Tuning a nanobody against a Laribacter dehydratase

The target is a putative pterin-4-alpha-carbinolamine dehydratase from Laribacter: MNPLVHQHCQTSAPPLTAADIHTLSLLVPAWKTDTGSLVRTFDFADYAATMAFAGAISWLAVRENHHPDLGIHFNRVVVHYSTHDAGGLTRNDFVCAAKLDLLYLL

The starting binder is a nanobody of 118 residues: EVQLVESGGRLVRTGGSLRLSCAASGSIDDDTVVGWFRQAPGKEREVVALISAEDGDTWHADFVKGRFTISRDNAKNTVYLQMNSLKPEDTAVYYCAALDYTTAKVYWGQGTQVTVSS

Here is the predicted structure of the unmutated complex.
């Protein structure tokens, strides 16, 4: 059970330490982590499915008030989370990544 | 534990309308997203519309915007999909699903067939 999925993004979150990033990355193993961003690619069979998921991501981002950068291709969405105001990764990035992981299972 | 049962799928003519129902048994907490999904023969399942149990906020995929509307009746613990201006390409099995962010669990119904004839 991933504890991040029931949390919500906060208006102001401090930058994470390297130890915190390591610990949190274990909860979102499909995401590539570093000190600056979280990245995951979501694959789809066709453009219609790809665009539908990108729209659902957008809906979640507005609801959490925390927005990823999206690379949208014919059959995949590349999602980048980071917190520019904090100069790196925050807990919000991991919370939203975990929520997207669960959304993708739909 | 939540069980979802879809109903209302049937054969309709192009341009027709249909309302699907998704009755939930069990508790749906506020941190749950409920949605309608569809799967046409030989294609992958795709998201059609979502609704938040928290505040009723909705989202619809572009391919159904203006034609389909998701809604929820809290008293009946039921989520609906109103489908207007139906096209043959809307033919699919329609599934209701709930994503419970509190428990990190996904629940699926068994599906209801919608067939749109030309």
């Amino acid at each position: 059970m991933n504890p991040l999925v029931h949390q919500h993004c906060q208006t102001s979150a401090p930058p994470l330490t390297a130890a915190d990033i390591h610990t949190l990355s274990l909860l979102v193993p499909a995401w590539k982590t570093d000190t600056g961003s979280l990245v995951r690619t979501f694959d789809f069979a066709d453009y219609a499915a790809t665009m539908a998921f990108a729209g659902a991501i957008s809906w979640l981002a507005v609801r959490e008030n925390h927005h990823p950068d999206l690379g949208i291709h014919f059959n995949r969405v590349v999602v980048h989370y980071s917190t520019h105001d904090a100069g790196g990764l925050t807990r919000n990035d991991f919370v939203c990544a975990a929520k997207l992981d669960l959304l993708y299972l739909l | 534990e939540v069980q979802l049962v879809e109903s209302g799928g049937r054969l309709v003519r192009t341009g027709g309308s249909l309302r699907l129902s998704c009755a939930a048994s069990g508790s749906i907490d506020d941190d749950t997203v409920v949605g309608w999904f569809r799967q046409a023969p030989g294609k992958e399942r795709e998201v059609v519309a979502l609704i938040s149990a928290e505040d009723g906020d909705t989202w619809h995929a572009d391919f159904v915007k203006g034609r389909f509307t998701i809604s929820r009746d809290n008293a009946k613990n039921t989520v609906y999909l109103q489908m207007n201006s139906l096209k043959p390409e809307d033919t699919a099995v329609y599934y209701c699903a709930a994503l419970d962010y509190t428990t990190a669990k996904v629940y699926w119904g068994q599906g209801t067939q919608v067939t749109v004839s030309s």

Residues are numbered sequentially along each chain, not by an antibody scheme. All structures and effects on binding described here are computed rather than measured.

At the site, target Trp59 is surrounded by binder Val33 of CDR1 and several CDR2 residues, while target Arg63 forms salt bridges with binder Glu54, Asp55 and Asp57. Target Leu102, Leu103 and Leu106 offer a hydrophobic patch to CDR3 and the framework, and CDR3 also reaches target Met1, Val5 and His6. Each round mutates the parent sequence, meaning the best design so far.

Round 1 introduces T58K and D100W, which are predicted to reduce binding sharply. In the parent, binder Thr58 makes a backbone hydrogen bond to target Trp59, and binder Asp100 grazes target Leu102. The variant has no reliable modelled position on the target, so its contacts cannot show which of the larger side chains is responsible.

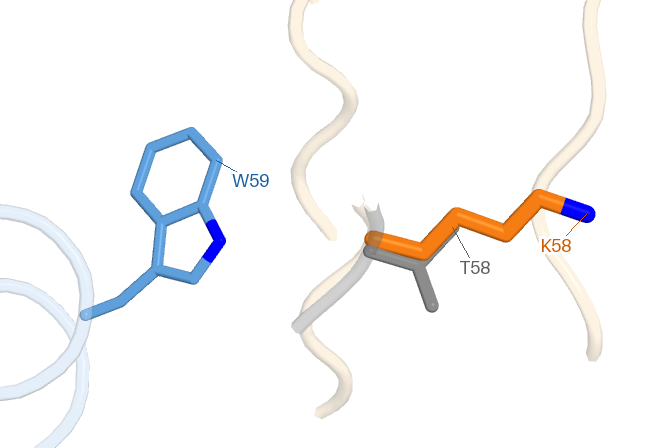
Binder T58K beside target Trp59, with the old side chain in gray, the new one in orange and the target in blue. Here and below, any dashes link polar atoms that lie close in one sampled model; only those that persist from model to model count as bonds in the text.

In round 2, the T58I and D100I variant, modelled with the target, is seemingly a weaker binder. The same two polar residues become hydrophobic, and the placement is again uncertain. A backbone hydrogen bond needs no particular side chain, so the old contacts explain little.

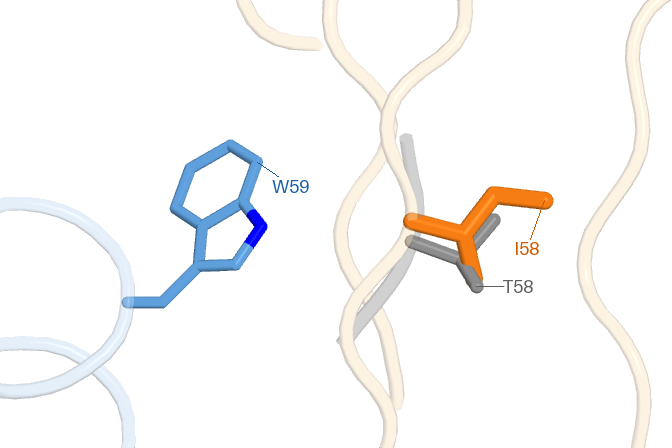
Binder T58I beside target Trp59.

Round 3 gives the D31G and V106T form, which is expected to grip the target about as tightly as the parent. Binder Gly31 gives up faint contact with target His6 and His8. Binder Thr106, shaped like valine but more polar, keeps target Leu106 and loses target Leu102. A new hydrogen bond from binder Glu44 to the backbone of target Ala45 may compensate. Neither mutation is kept.

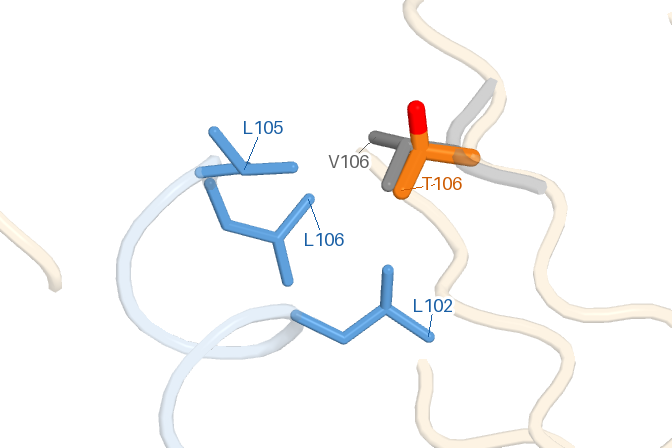
Binder V106T with target Leu102, Leu105 and Leu106.

With the parent sequence as the baseline, D55E and Y101K in round 4 greatly lower predicted affinity. Glutamate retains the charge that binder Asp55 offers target Arg63. Lysine, however, removes the ring of binder Tyr101, which lies against target Val5, Lys99 and Leu102. Repulsion from target Lys99 is plausible, though the variant cannot be placed well enough to tell.

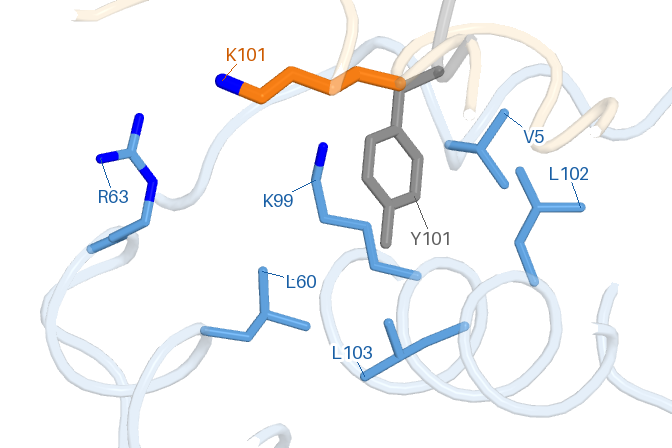
Binder Y101K, overlaid on the parent's pose, near target Val5, Lys99 and Leu102.

Think of round 5, L99F with Y101P, as a large predicted downgrade. Binder Leu99 sits against target Leu102, Leu103 and Leu106, where phenylalanine may fit poorly. Proline removes the tyrosine ring and could disturb the backbone hydrogen bond to target His6. No dependable complex emerges to check either idea.

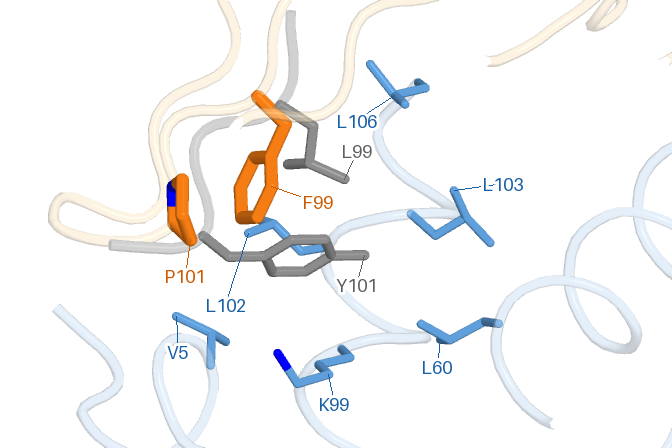
Binder Y101P and L99F, overlaid on the parent's pose, near target Val5, Leu102, Leu103 and Leu106.

In round 6, D57K and A97I strongly reduce computed binding. Binder Asp57 hydrogen-bonds to target Trp59 and pairs with target Arg63, so lysine would turn an attraction into a repulsion. Isoleucine adds bulk where binder Ala97 just reaches target Leu106. Either could be at fault, and the new contacts are unresolved.

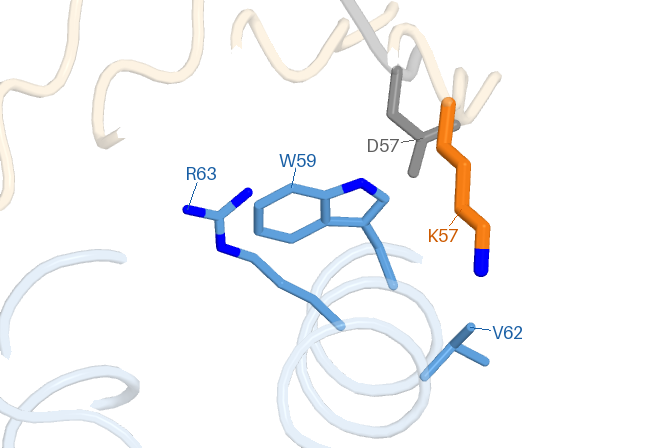
Binder D57K with target Trp59, Val62 and Arg63.

The L99F and A104L variant of round 7 appears, when modelled, to be a far weaker binder. Both mutations enlarge a binder side chain, Leu99 on the leucine patch and Ala104 against target Met1, and no clear binding arrangement results. A second loss involving L99F casts suspicion on it without isolating it.

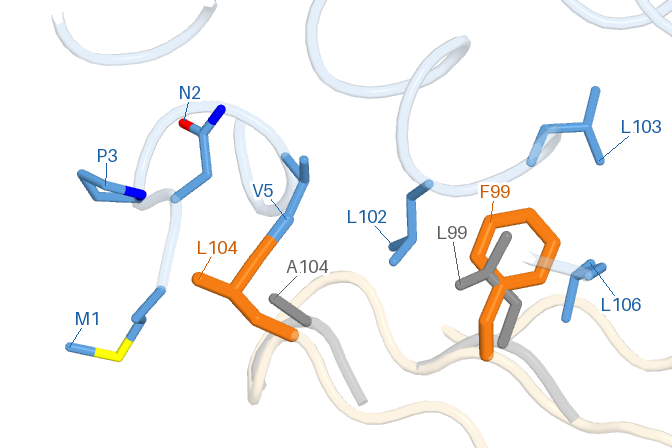
Binder L99F and A104L with target Met1, Leu102, Leu103 and Leu106.

In round 8, the S52R and T58A form is predicted to grip the target much more tightly, and it becomes the parent sequence. Binder Ser52 touched target Trp59 and hydrogen-bonded to target Arg63, whereas Arg52 lies against both. Arginine's flat tip can stack on aromatic rings and even on other arginines, and the nearby CDR2 acids may offset the like charges.

Binder Ala58 only brushes target Trp59. Elsewhere, binder Asp55 loses its salt bridge, and binder Val47 and Asp57 stop packing against target Ala52 and Trp59, respectively. The arginine's packing may outweigh these losses, but the credit belongs to the pair.

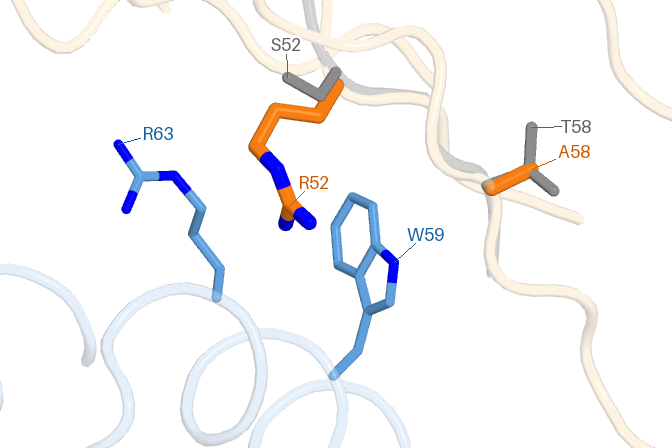
Binder S52R and T58A with target Trp59 and Arg63.

Against this new parent, A97F and T102V in round 9 lower expected affinity steeply. Binder Ala97 has only marginal contact with target Leu106, as does binder Thr102 with target Met1 and His6. The variant's placement is unreliable, but as in round 6, light contact at position 97 may not mean there is room to grow.

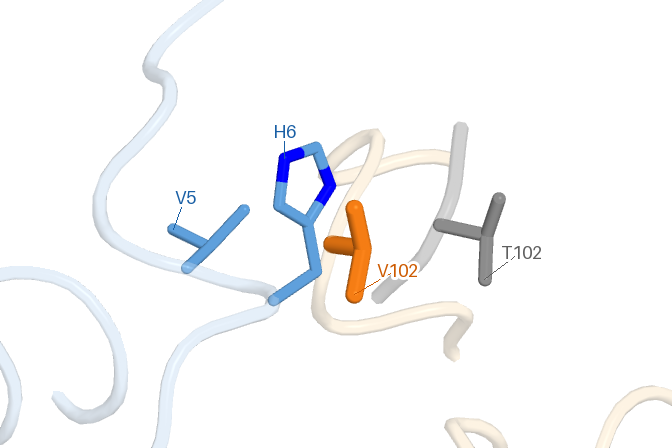
Binder T102V, overlaid on the parent's pose, near target Val5 and His6.

Round 10, R52D with L99A, amounts to a major downgrade in modelled binding. Binder Asp52 gains a salt bridge to target Arg63, but binder Glu54 loses its own, suggesting that the acids compete. The shortened binder Ala99 no longer reaches target Leu103. Packing gained elsewhere, such as binder Val47 against target Ala52, apparently cannot make up the difference.

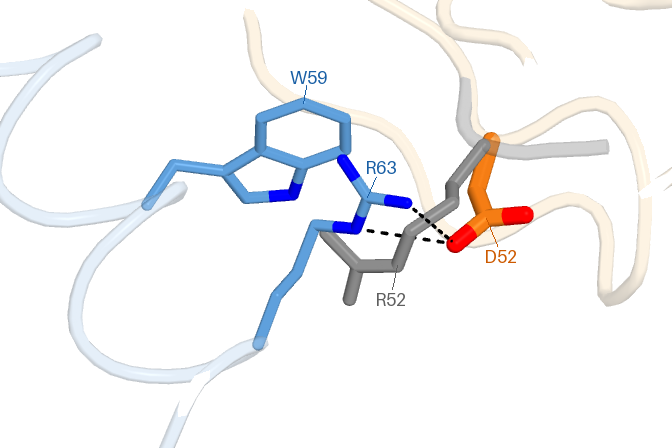
Binder R52D with target Trp59 and Arg63.

In round 11, L99I and Y101F are predicted to cut binding substantially. Binder Ile99 touches the same target leucines as before. Binder Phe101 keeps the tyrosine's packing, trading a hydrogen bond to the backbone of target Lys99 for a backbone bond with target His6. Such modest differences do not explain so large a drop.

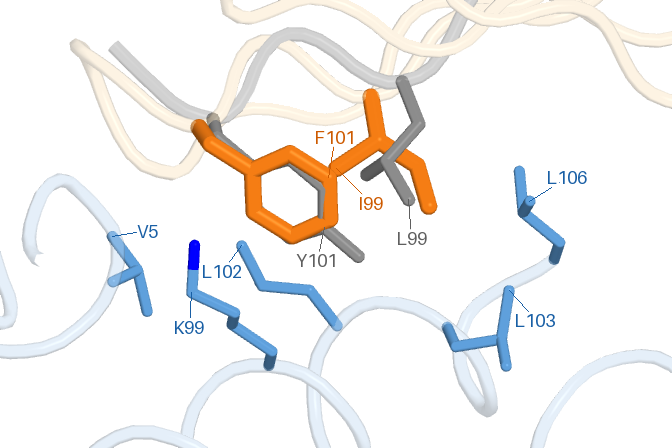
Binder Y101F and L99I with target Val5, Lys99, Leu102, Leu103 and Leu106.

Modelled with the target, the V33I and Y101E variant of round 12 is seemingly a stronger binder, and both mutations carry forward. Binder Ile33 exchanges contact with target Trp59 for a light touch on target Leu103 and Leu106. Binder Glu101 retains only target Leu102, though its charge may suit nearby target Lys99.

Binder Leu99 and Trp108 lose some packing on the leucine patch. However, binder Asp55 and Asp57 regain salt bridges to target Arg63, and Asp57 rests against target Trp59 again. The benefit may therefore arise away from the mutated positions.

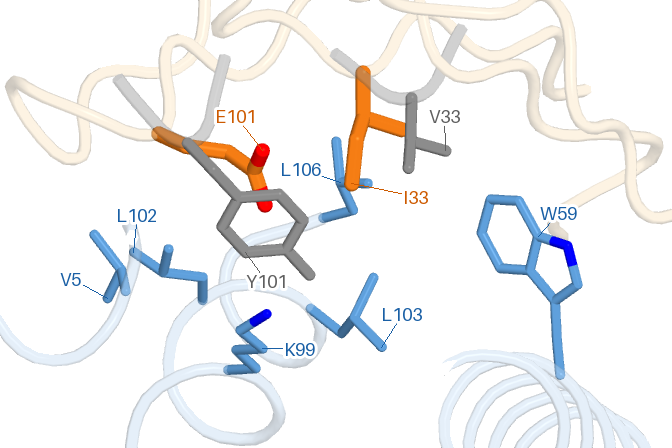
Binder Y101E and V33I with target Val5, Trp59, Lys99 and Leu102.

The D31L and T102D form in round 13 is expected to hold the target more tightly, and it becomes the parent sequence. Binder Leu31 loses the contact that Asp31 had with target His6, while binder Asp102 preserves threonine's hydrogen bond to that histidine. Binder Glu101 shifts from target Leu102 to target Val5 and also hydrogen-bonds to His6, and binder Ile33 settles against target Trp59. Carboxylates are good hydrogen-bond acceptors for histidine, which may contribute to the gain.

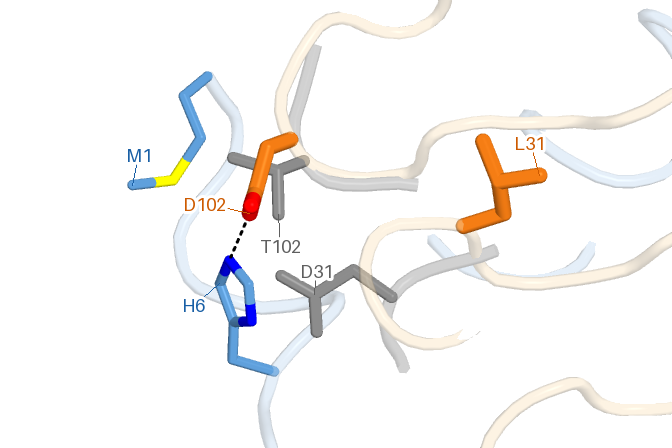
Binder T102D and D31L with target Met1 and His6.

Relative to that parent, R52E and E54W in round 14 lower computed affinity by a wide margin. Binder Glu52 still lies against target Trp59 and Arg63 and adds a salt bridge to the latter. Binder Trp54, however, forfeits the bridge made by Glu54 and finds no lasting partner. Binder Ile33 and Leu99 also lose their packing against target Trp59 and Leu106, respectively.

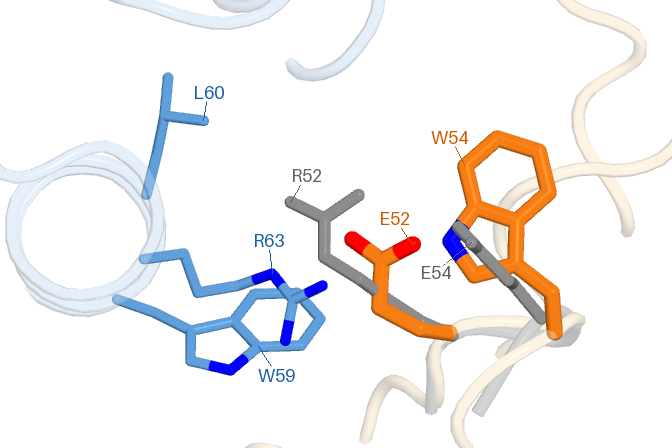
Binder R52E and E54W with target Trp59, Leu60 and Arg63.

Think of R52D with A53L, in round 15, as a severe downgrade to predicted binding. Binder Asp52 pairs with target Arg63 but leaves target Trp59, and binder Glu54 and Asp55 both lose their salt bridges. Binder position 53 makes no consistent contact before or after. Again, an added acid seems to displace existing ones.

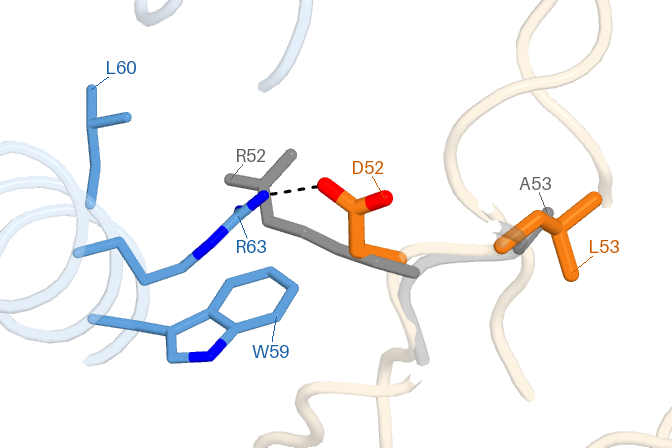
Binder R52D and A53L with target Trp59, Leu60 and Arg63.

In round 16, E101A and D102I greatly reduce modelled binding. Binder Ala101 only skims target Val5 and Leu102, and binder Ile102 rests against target His6, so both hydrogen bonds to the histidine disappear. Binder Asp57 also loses its packing with target Trp59 and its bridge to target Arg63. Hydrophobic contact appears to be a poor substitute for polar bonding here.

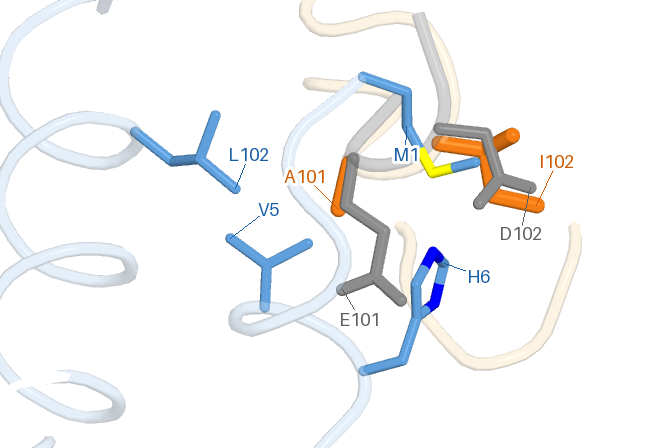
Binder E101A and D102I with target Met1, Val5, His6 and Leu102.

The best design is the one from round 13, carrying D31L, V33I, S52R, T58A, Y101E and T102D. Its interface is modelled with confidence, and it is predicted to bind far better than the starting nanobody.

Its sequence is: EVQLVESGGRLVRTGGSLRLSCAASGSIDDLTIVGWFRQAPGKEREVVALIRAEDGDAWHADFVKGRFTISRDNAKNTVYLQMNSLKPEDTAVYYCAALDEDTAKVYWGQGTQVTVSS

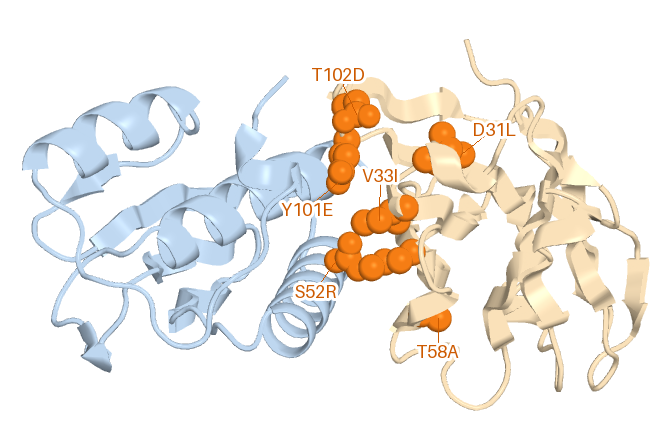
The final complex, with the target in pale blue, the binder in pale orange and side chains that differ from the start as orange spheres.

Because the mutations came in pairs, preferences at single positions remain inferences. Around target Trp59 and Arg63, the predictions favor binder Arg52 together with a small Ala58, hydrophobic support from binder Ile33, Leu50 and Trp59, and acids at binder positions 54, 55 and 57. On the target's leucine patch, they favor keeping binder Leu99, alongside binder Phe37 and Val106. Near target His6, they favor acidic hydrogen-bond partners at binder positions 101 and 102.

The predictions disfavor binders with an extra acid at position 52, lysine at 57 or 101, bulky residues at 58, 97 or 100, or a hydrophobic residue at 102. They also argue against replacing binder Leu99, since every variant that does so, even with isoleucine, is expected to bind much more weakly.